Mutating a minibinder against the sigma factor SigV

The binder covers a largely helical surface of SigV, an RNA polymerase sigma factor from Bacillaceae. Aromatic and aliphatic side chains share this surface with positively charged lysines and an arginine. The binder, a helical protein of 86 residues, meets it with its first, second and fourth helices and a loop.

Target sequence: MDHISLVKKAINGNEKAFESLVKIESEKLYKTAFLYVGNKDDALDVLQETIYKAFISVDQVKQPQFFSTWLTKILIRTAYDVIRRRKKIVLDGKKHGSGSHASF

Starting binder sequence: MVEEEFERFLDVVARLLKRGEDPDMDEFEAAVELRSKLVKDPELLERFIERWKERAEEARARDEELYEDLKEERIIFVEMIKEARQ

Folding the sequences together gives this model.
């Protein structure tokens, strides 16, 4: 079954089609995540969270040929969220008392 | 030299955003290497940001969606580089 056929099925709620698409995309997603977050553990977290977010929103894909770019956009934004969460934990440990900031 | 590194990285980003195509291993390794330099060198990052803005404008006439994507992802990428310095 070709990629476009799988995307059409996934958009219509077929979970097995979505699972197949994720398997096809997973190495690319990992490499992209690593490029943004810079380490393996965060990249794996990004990948896992991206798959979940994509699953609950795949019906938003307007044209099947845009599935890969749509998925990439979710991944990049998820990478940002993961890094911000990690930074917040570090800053809370140091600036828990008040008047703290994150460097930019 | 460093400009060639910028272009290769931005080609990877544009291809990811436009087609969802991943880099090959050589492209990936080069991109990771540039990322490391950007984390360590604020002046290099500023030059990279300007080149990213230029590449987005160059794409605009042919692909308004790619222009918008490049603009948005630049903001996210730059924030992540700045976070990595800490």
């Amino acid at each position: 079954m070709d990629h476009i056929s799988l995307v059409k099925k996934a958009i219509n709620g077929n979970e097995k089609a979505f699972e197949s698409l994720v398997k096809i995309e997973s190495e690319k997603l990992y490499k992209t995540a690593f490029l943004y977050v810079g380490n393996k553990d965060d990249a794996l977290d990004v990948l896992q969270e991206t798959i979940y977010k994509a699953f609950i929103s795949v019906d938003q894909v307007k044209q099947p040929q845009f599935f890969s770019t749509w998925l990439t956009k979710i991944l990049i934004r998820t990478a940002y969220d993961v890094i911000r969460r990690r930074k917040k934990i570090v800053l809370d440990g140091k600036k828990h008392g008040s008047g703290s900031h994150a460097s930019f | 030299m460093v400009e060639e590194e910028f272009e290769r990285f931005l080609d990877v980003v544009a291809r990811l955003l436009k087609r969802g195509e991943d880099p090959d291993m050589d492209e990936f390794e080069a991109a990771v290497e540039l990322r490391s330099k950007l984390v360590k060198d604020p002046e290099l990052l500023e030059r990279f940001i300007e080149r990213w803005k230029e590449r987005a404008e160059e794409a605009r006439a042919r692909d308004e969606e790619l222009y918008e994507d490049l603009k948005e992802e630049r903001i996210i990428f730059v924030e992540m580089i700045k976070e990595a310095r800490q």

The binder's loop and second helix lie along the target from Lys28 to Tyr36, while its fourth helix mainly follows the target from Lys73 to Lys87. Each step mutates the template, meaning the best design so far, and is compared with it. All structures and binding effects described here are predicted by computation, and none has been measured.

The first step changes arginine 35 to tyrosine in the binder's second helix. The arginine rests against target Leu35 and hydrogen bonds to the backbone of target Leu35 and Tyr36. The mutation is predicted to destabilize the complex severely, and the variant cannot be placed reliably on the target. A tyrosine probably cannot reproduce the way arginine's flexible, donor-rich side chain reaches backbone carbonyls.

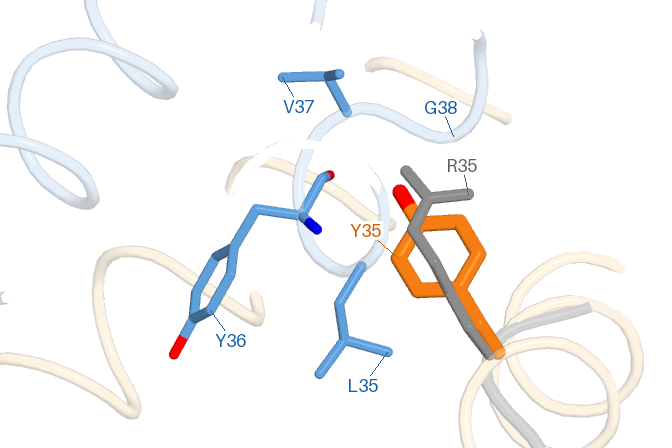
Binder arginine 35 (gray) to tyrosine (orange), overlaid on the template's pose, with target Leu35, Tyr36, Val37 and Gly38 in blue. Throughout, dashed lines are the polar contacts of just the one model drawn; some don't hold up in repeat predictions, and the text doesn't count them.

In the same helix, alanine 31 goes to phenylalanine. The alanine's methyl group touches target Leu35. This variant ranks far worse, and its binding mode is uncertain. The likely problem is that a large, rigid ring does not fit where the two proteins approach closely.

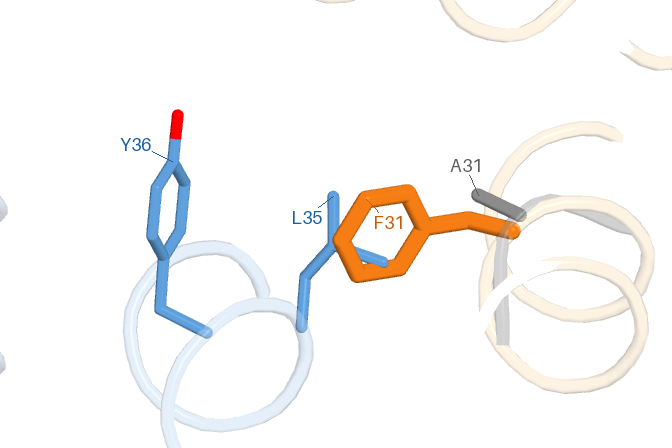
Binder alanine 31 to phenylalanine, overlaid on the template's pose beside target Leu35 and Tyr36.

The next step pairs leucine 16 to glutamine, in the first helix, with phenylalanine 28 to methionine, in the second. The leucine contacts target Lys28 and Thr72, and the phenylalanine lies against target Lys31 and Phe34. The pair ranks worse and yields no dependable model of the interface. Either mutation could disturb nonpolar packing, and their effects cannot be separated.

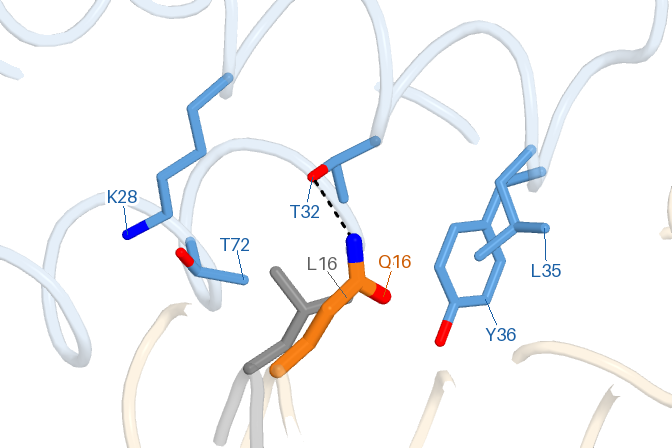
Binder leucine 16 to glutamine, among target Lys28, Thr32, Leu35, Tyr36 and Thr72.

Leucine 16 to lysine follows, replacing the side chain that sits between target Lys28 and Thr72. The prediction is a strongly destabilized complex, with no clear placement of the binder. In this template, losing the leucine's fit and putting a positive charge near target Lys28 may both be costly.

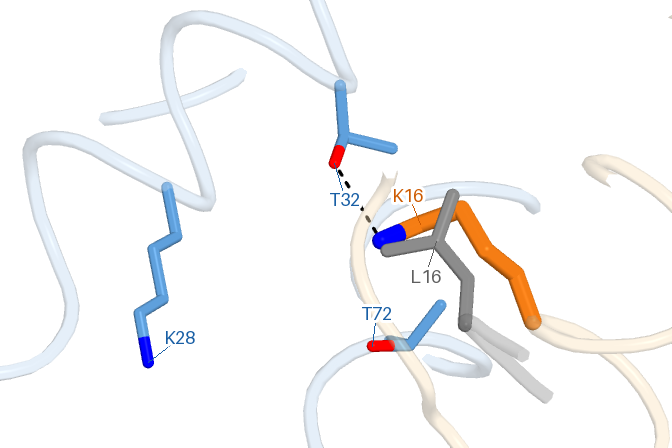
Binder leucine 16 to lysine, with target Lys28, Thr32 and Thr72.

Back in the second helix, alanine 31 to leucine enlarges the small residue facing target Leu35. The design ranks worse. The new leucine still touches target Leu35 but finds no additional partner. Since the penalty is milder than with phenylalanine, crowding that grows with side-chain size is a reasonable reading.

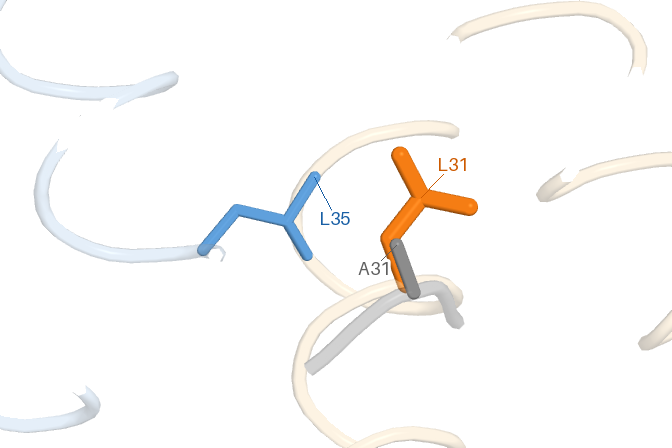
Binder alanine 31 to leucine, next to target Leu35.

On the fourth helix, glutamate 72 to asparagine replaces an acid that forms a salt bridge with target Arg77. The ranking hardly moves, so the template is kept. Binder Asn72 makes no lasting contact with the target, which suggests that the bridge contributes little, as is common for ion pairs exposed to water.

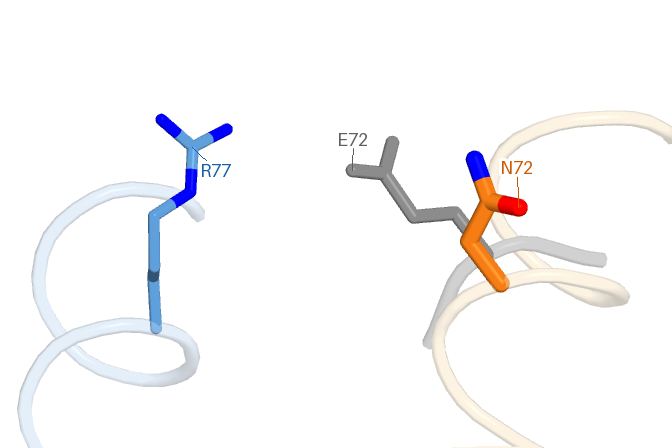
Binder glutamate 72 to asparagine, with target Arg77.

About a turn away, aspartate 69 to glutamate lengthens the acid paired with target Lys73. Predicted stability is essentially unchanged, and the mutation is not adopted. Binder Glu69 forms the same salt bridge, presumably because the flexible lysine can accommodate either length.

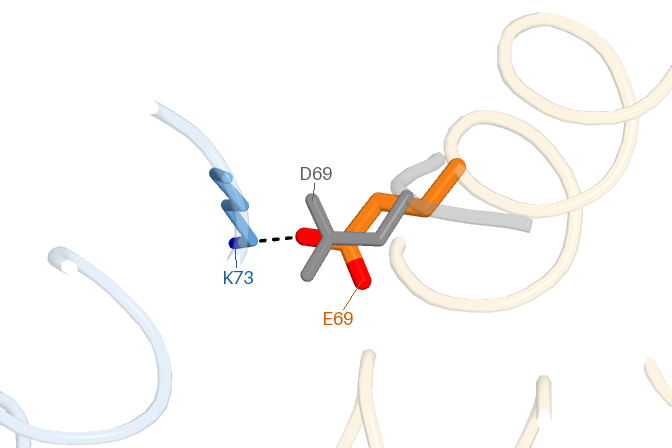
Binder aspartate 69 to glutamate, with target Lys73.

Leucine 16 to tyrosine puts an aromatic ring where the first helix meets target Lys28 and Thr72. It is predicted to destabilize the complex. The variant's position is too uncertain for its contacts to explain this, though a flat ring may suit the space less well than a branched chain.

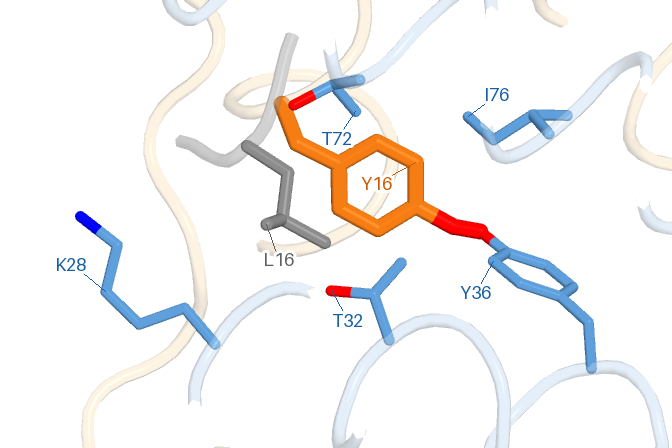
Binder leucine 16 to tyrosine, among target Lys28, Thr32, Tyr36, Thr72 and Ile76.

With the starting design still the template, methionine 80 goes to isoleucine in the fourth helix. The methionine nestles among target Tyr36, Ala79 and Tyr80. The variant ranks better and becomes the template. Binder Ile80 keeps those neighbours and also reaches target Ile83, while binder Arg35 gains a contact with target Val37. Isoleucine is branched and less flexible than methionine, so it may fill this hydrophobic patch while giving up less freedom of movement.

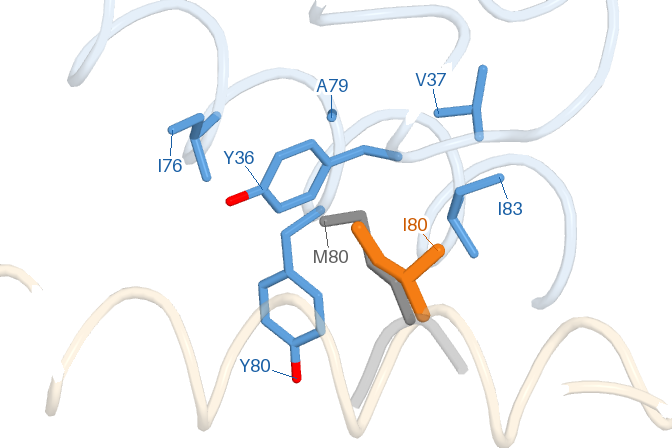
Binder methionine 80 to isoleucine, with target Tyr36, Val37, Ile76, Ala79, Tyr80 and Ile83.

Nearby, phenylalanine 77 to glutamate exchanges a ring that leans on target Tyr36 for an acid. A large destabilization is predicted, and no trustworthy arrangement of the complex emerges. Although the target offers positive charges elsewhere, this mutation probably sacrifices aromatic packing and forces a carboxylate into nonpolar surroundings.

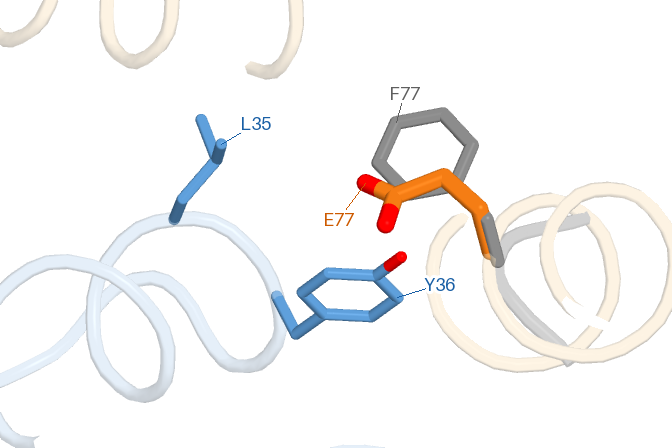
Binder phenylalanine 77 to glutamate, overlaid on the template's pose near target Leu35 and Tyr36.

Another step combines leucine 16 to phenylalanine with isoleucine 76 to threonine. The leucine touches target Lys28 and Thr72, and the binder's Ile76, in the fourth helix, meets the target's own Ile76 and Tyr80. Together they rank far worse, leaving the binding geometry unresolved. A poorly fitting ring, lost hydrophobic surface at the threonine, or both could be responsible.

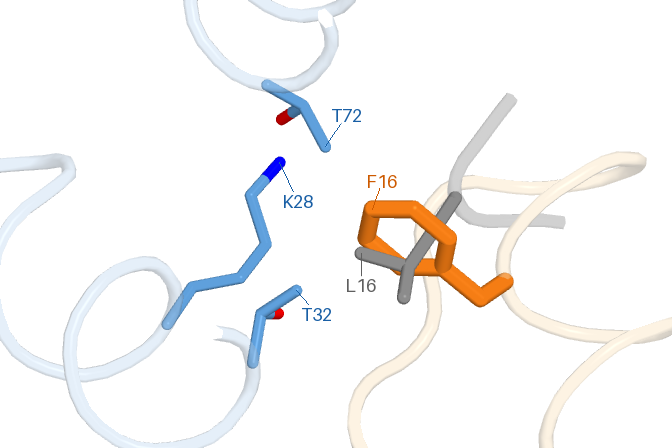
Binder leucine 16 to phenylalanine, with target Lys28, Thr32 and Thr72.

Next come leucine 17 to tyrosine and arginine 35 to valine. The leucine, in the first helix, only grazes target Thr69 and Ile76. The arginine now hydrogen bonds to the backbone of target Leu35, Tyr36 and Val37 and lies against Val37 and Gly38. The combination is predicted to destabilize the complex greatly, and the binder has no convincing placement. Valine's side chain cannot make those hydrogen bonds, a plausible cause given the first step, but the new tyrosine may share the blame.

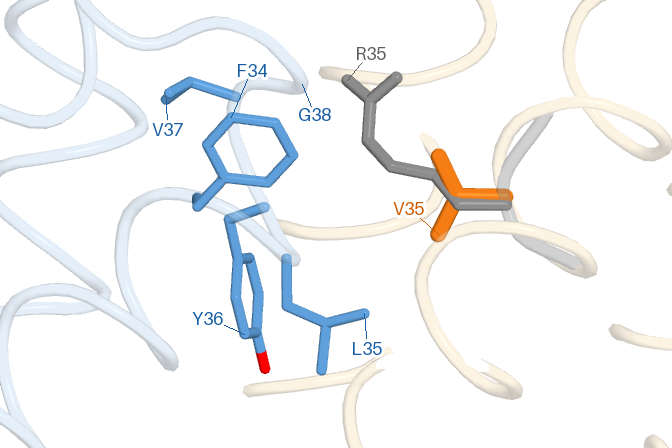
Binder arginine 35 to valine, overlaid on the template's pose along target Phe34 through Gly38.

Glutamate 65 to aspartate shortens a fourth-helix acid that forms a salt bridge with target Lys73. The variant ranks level with the template, which stays in place. Binder Asp65 has no persistent target partner, and binder Ile80 loses touch with target Ile83. Neither contact seems decisive, which cautions against crediting the earlier gain from isoleucine to target Ile83 alone.

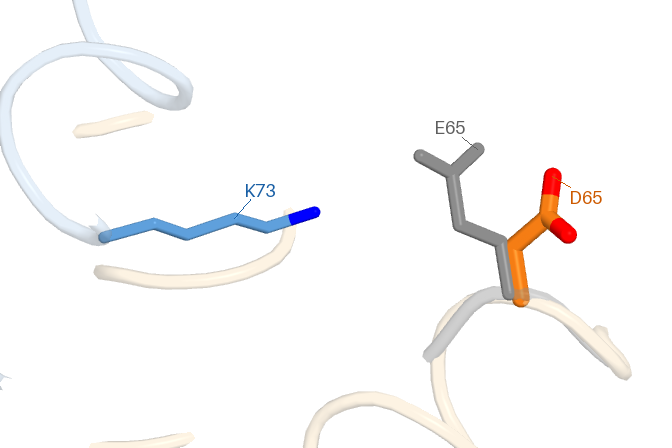
Binder glutamate 65 to aspartate, with target Lys73.

The following step joins leucine 16 to lysine with proline 23 to leucine. Binder Leu16 contacts target Lys28 and Thr72, while the proline, in the loop, makes a backbone hydrogen bond to target Lys31. The pair is predicted to stabilize the complex, and both mutations enter the template. Binder Lys16 settles against target Thr32, and binder Leu23 keeps the backbone bond while also pressing against target Lys31. Elsewhere, the backbone of binder Gly20 gains a hydrogen bond to target Thr69, binder Glu73 touches and hydrogen bonds to target Tyr36, and binder Asp22 loses its packing against target Lys31.

The same lysine ranks far worse alone in the starting design, so its effect appears to depend on context. Replacing the rigid proline may let the loop adjust and the binder reseat. However, the proline mutation is not tested alone, and this template also carries Ile80, so the credit cannot be assigned to one residue.

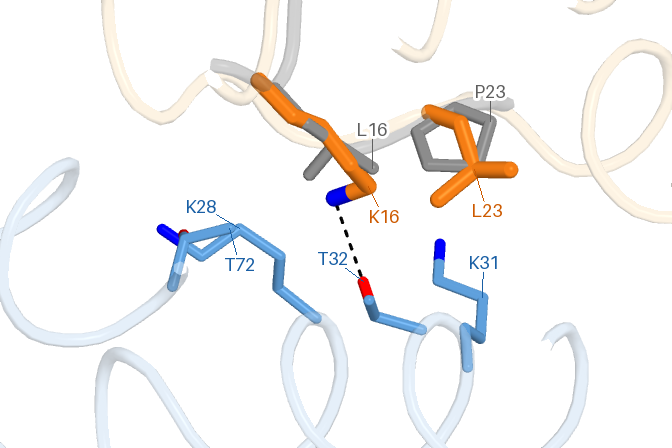
Binder leucine 16 to lysine and proline 23 to leucine, with target Lys28, Lys31, Thr32 and Thr72.

Glutamate 73 to aspartate trims a fourth-helix residue that hydrogen bonds to target Tyr36 and rests against both that ring and target Ile76. This design ranks better and takes over as the template. Binder Asp73 keeps the same contacts, while the bond from binder Gly20 to target Thr69 disappears. The contacts do not explain the gain, although a shorter side chain might hold the hydrogen bond at a lower cost in flexibility.

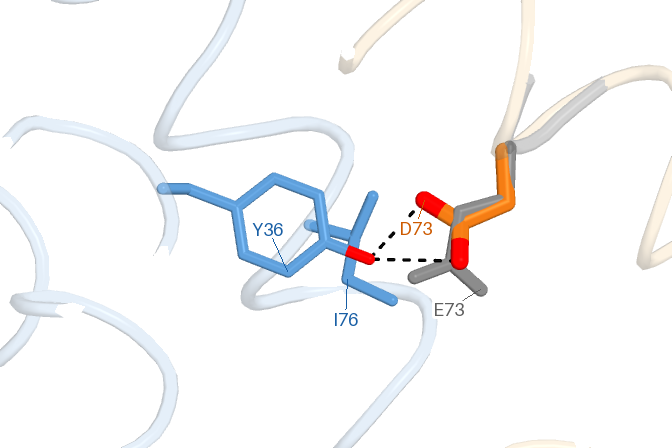
Binder glutamate 73 to aspartate, with target Tyr36 and Ile76.

Phenylalanine 28 to tryptophan enlarges the second-helix ring lying against target Lys31 and Phe34. The predicted effect is neutral, and the phenylalanine stays. Binder Trp28 keeps both neighbours and adds a hydrogen bond to the backbone of target Lys31, but binder Leu23 no longer packs against that lysine. The gain and loss may cancel.

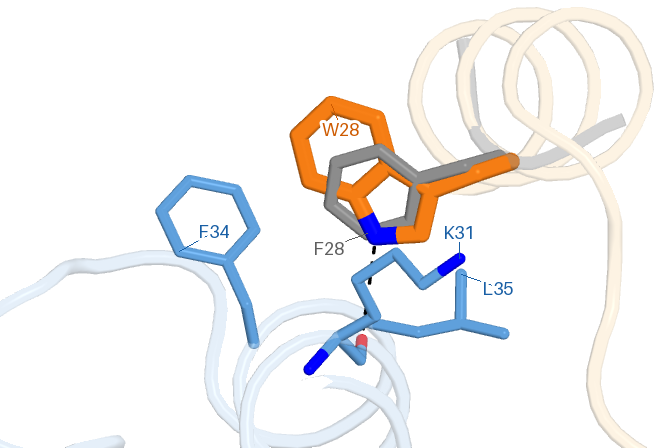
Binder phenylalanine 28 to tryptophan, with target Lys31, Phe34 and Leu35.

The best design overall carries leucine 16 to lysine, proline 23 to leucine, glutamate 73 to aspartate and methionine 80 to isoleucine. It ranks far better than the start, and its interface is predicted with confidence.

Final binder sequence: MVEEEFERFLDVVARKLKRGEDLDMDEFEAAVELRSKLVKDPELLERFIERWKERAEEARARDEELYEDLKEDRIIFVEIIKEARQ

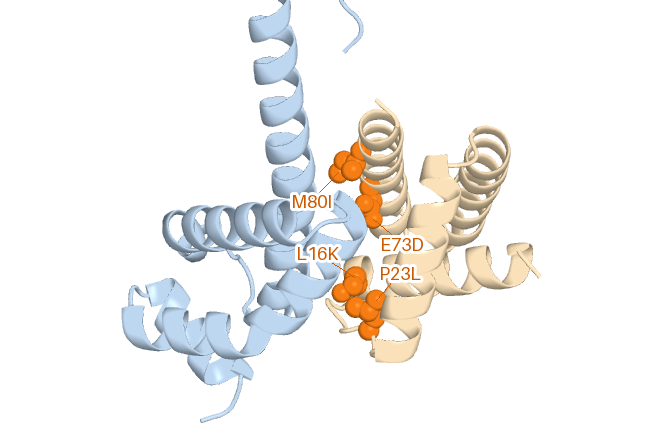
The whole final complex, with the target in pale blue, the binder in pale orange and the side chains that differ from the start as orange spheres.

For this target, the predictions favor a hydrophobic face on the binder's fourth helix, with Ile76, Phe77 and Ile80 covering the patch formed by target Tyr36, Ile76, Ala79, Tyr80 and Ile83. Beside it they favor a short acid at binder position 73, hydrogen bonded to target Tyr36. On the second helix, they favor arginine at 35 to engage the target backbone, a small residue at 31 against target Leu35, and an aromatic ring at 28, where phenylalanine and tryptophan do about equally well. Binder Lys16 and Leu23 are favored as a pair, next to target Thr32 and Lys31.

The binder's acids at 65, 69 and 72 each tolerate the mutation tried, so their salt bridges appear secondary. The changes to avoid, by these predictions, are adding bulk at binder position 31, replacing Arg35, putting an acid at 77, and exchanging Leu16 for tyrosine or, in the starting context, for lysine alone.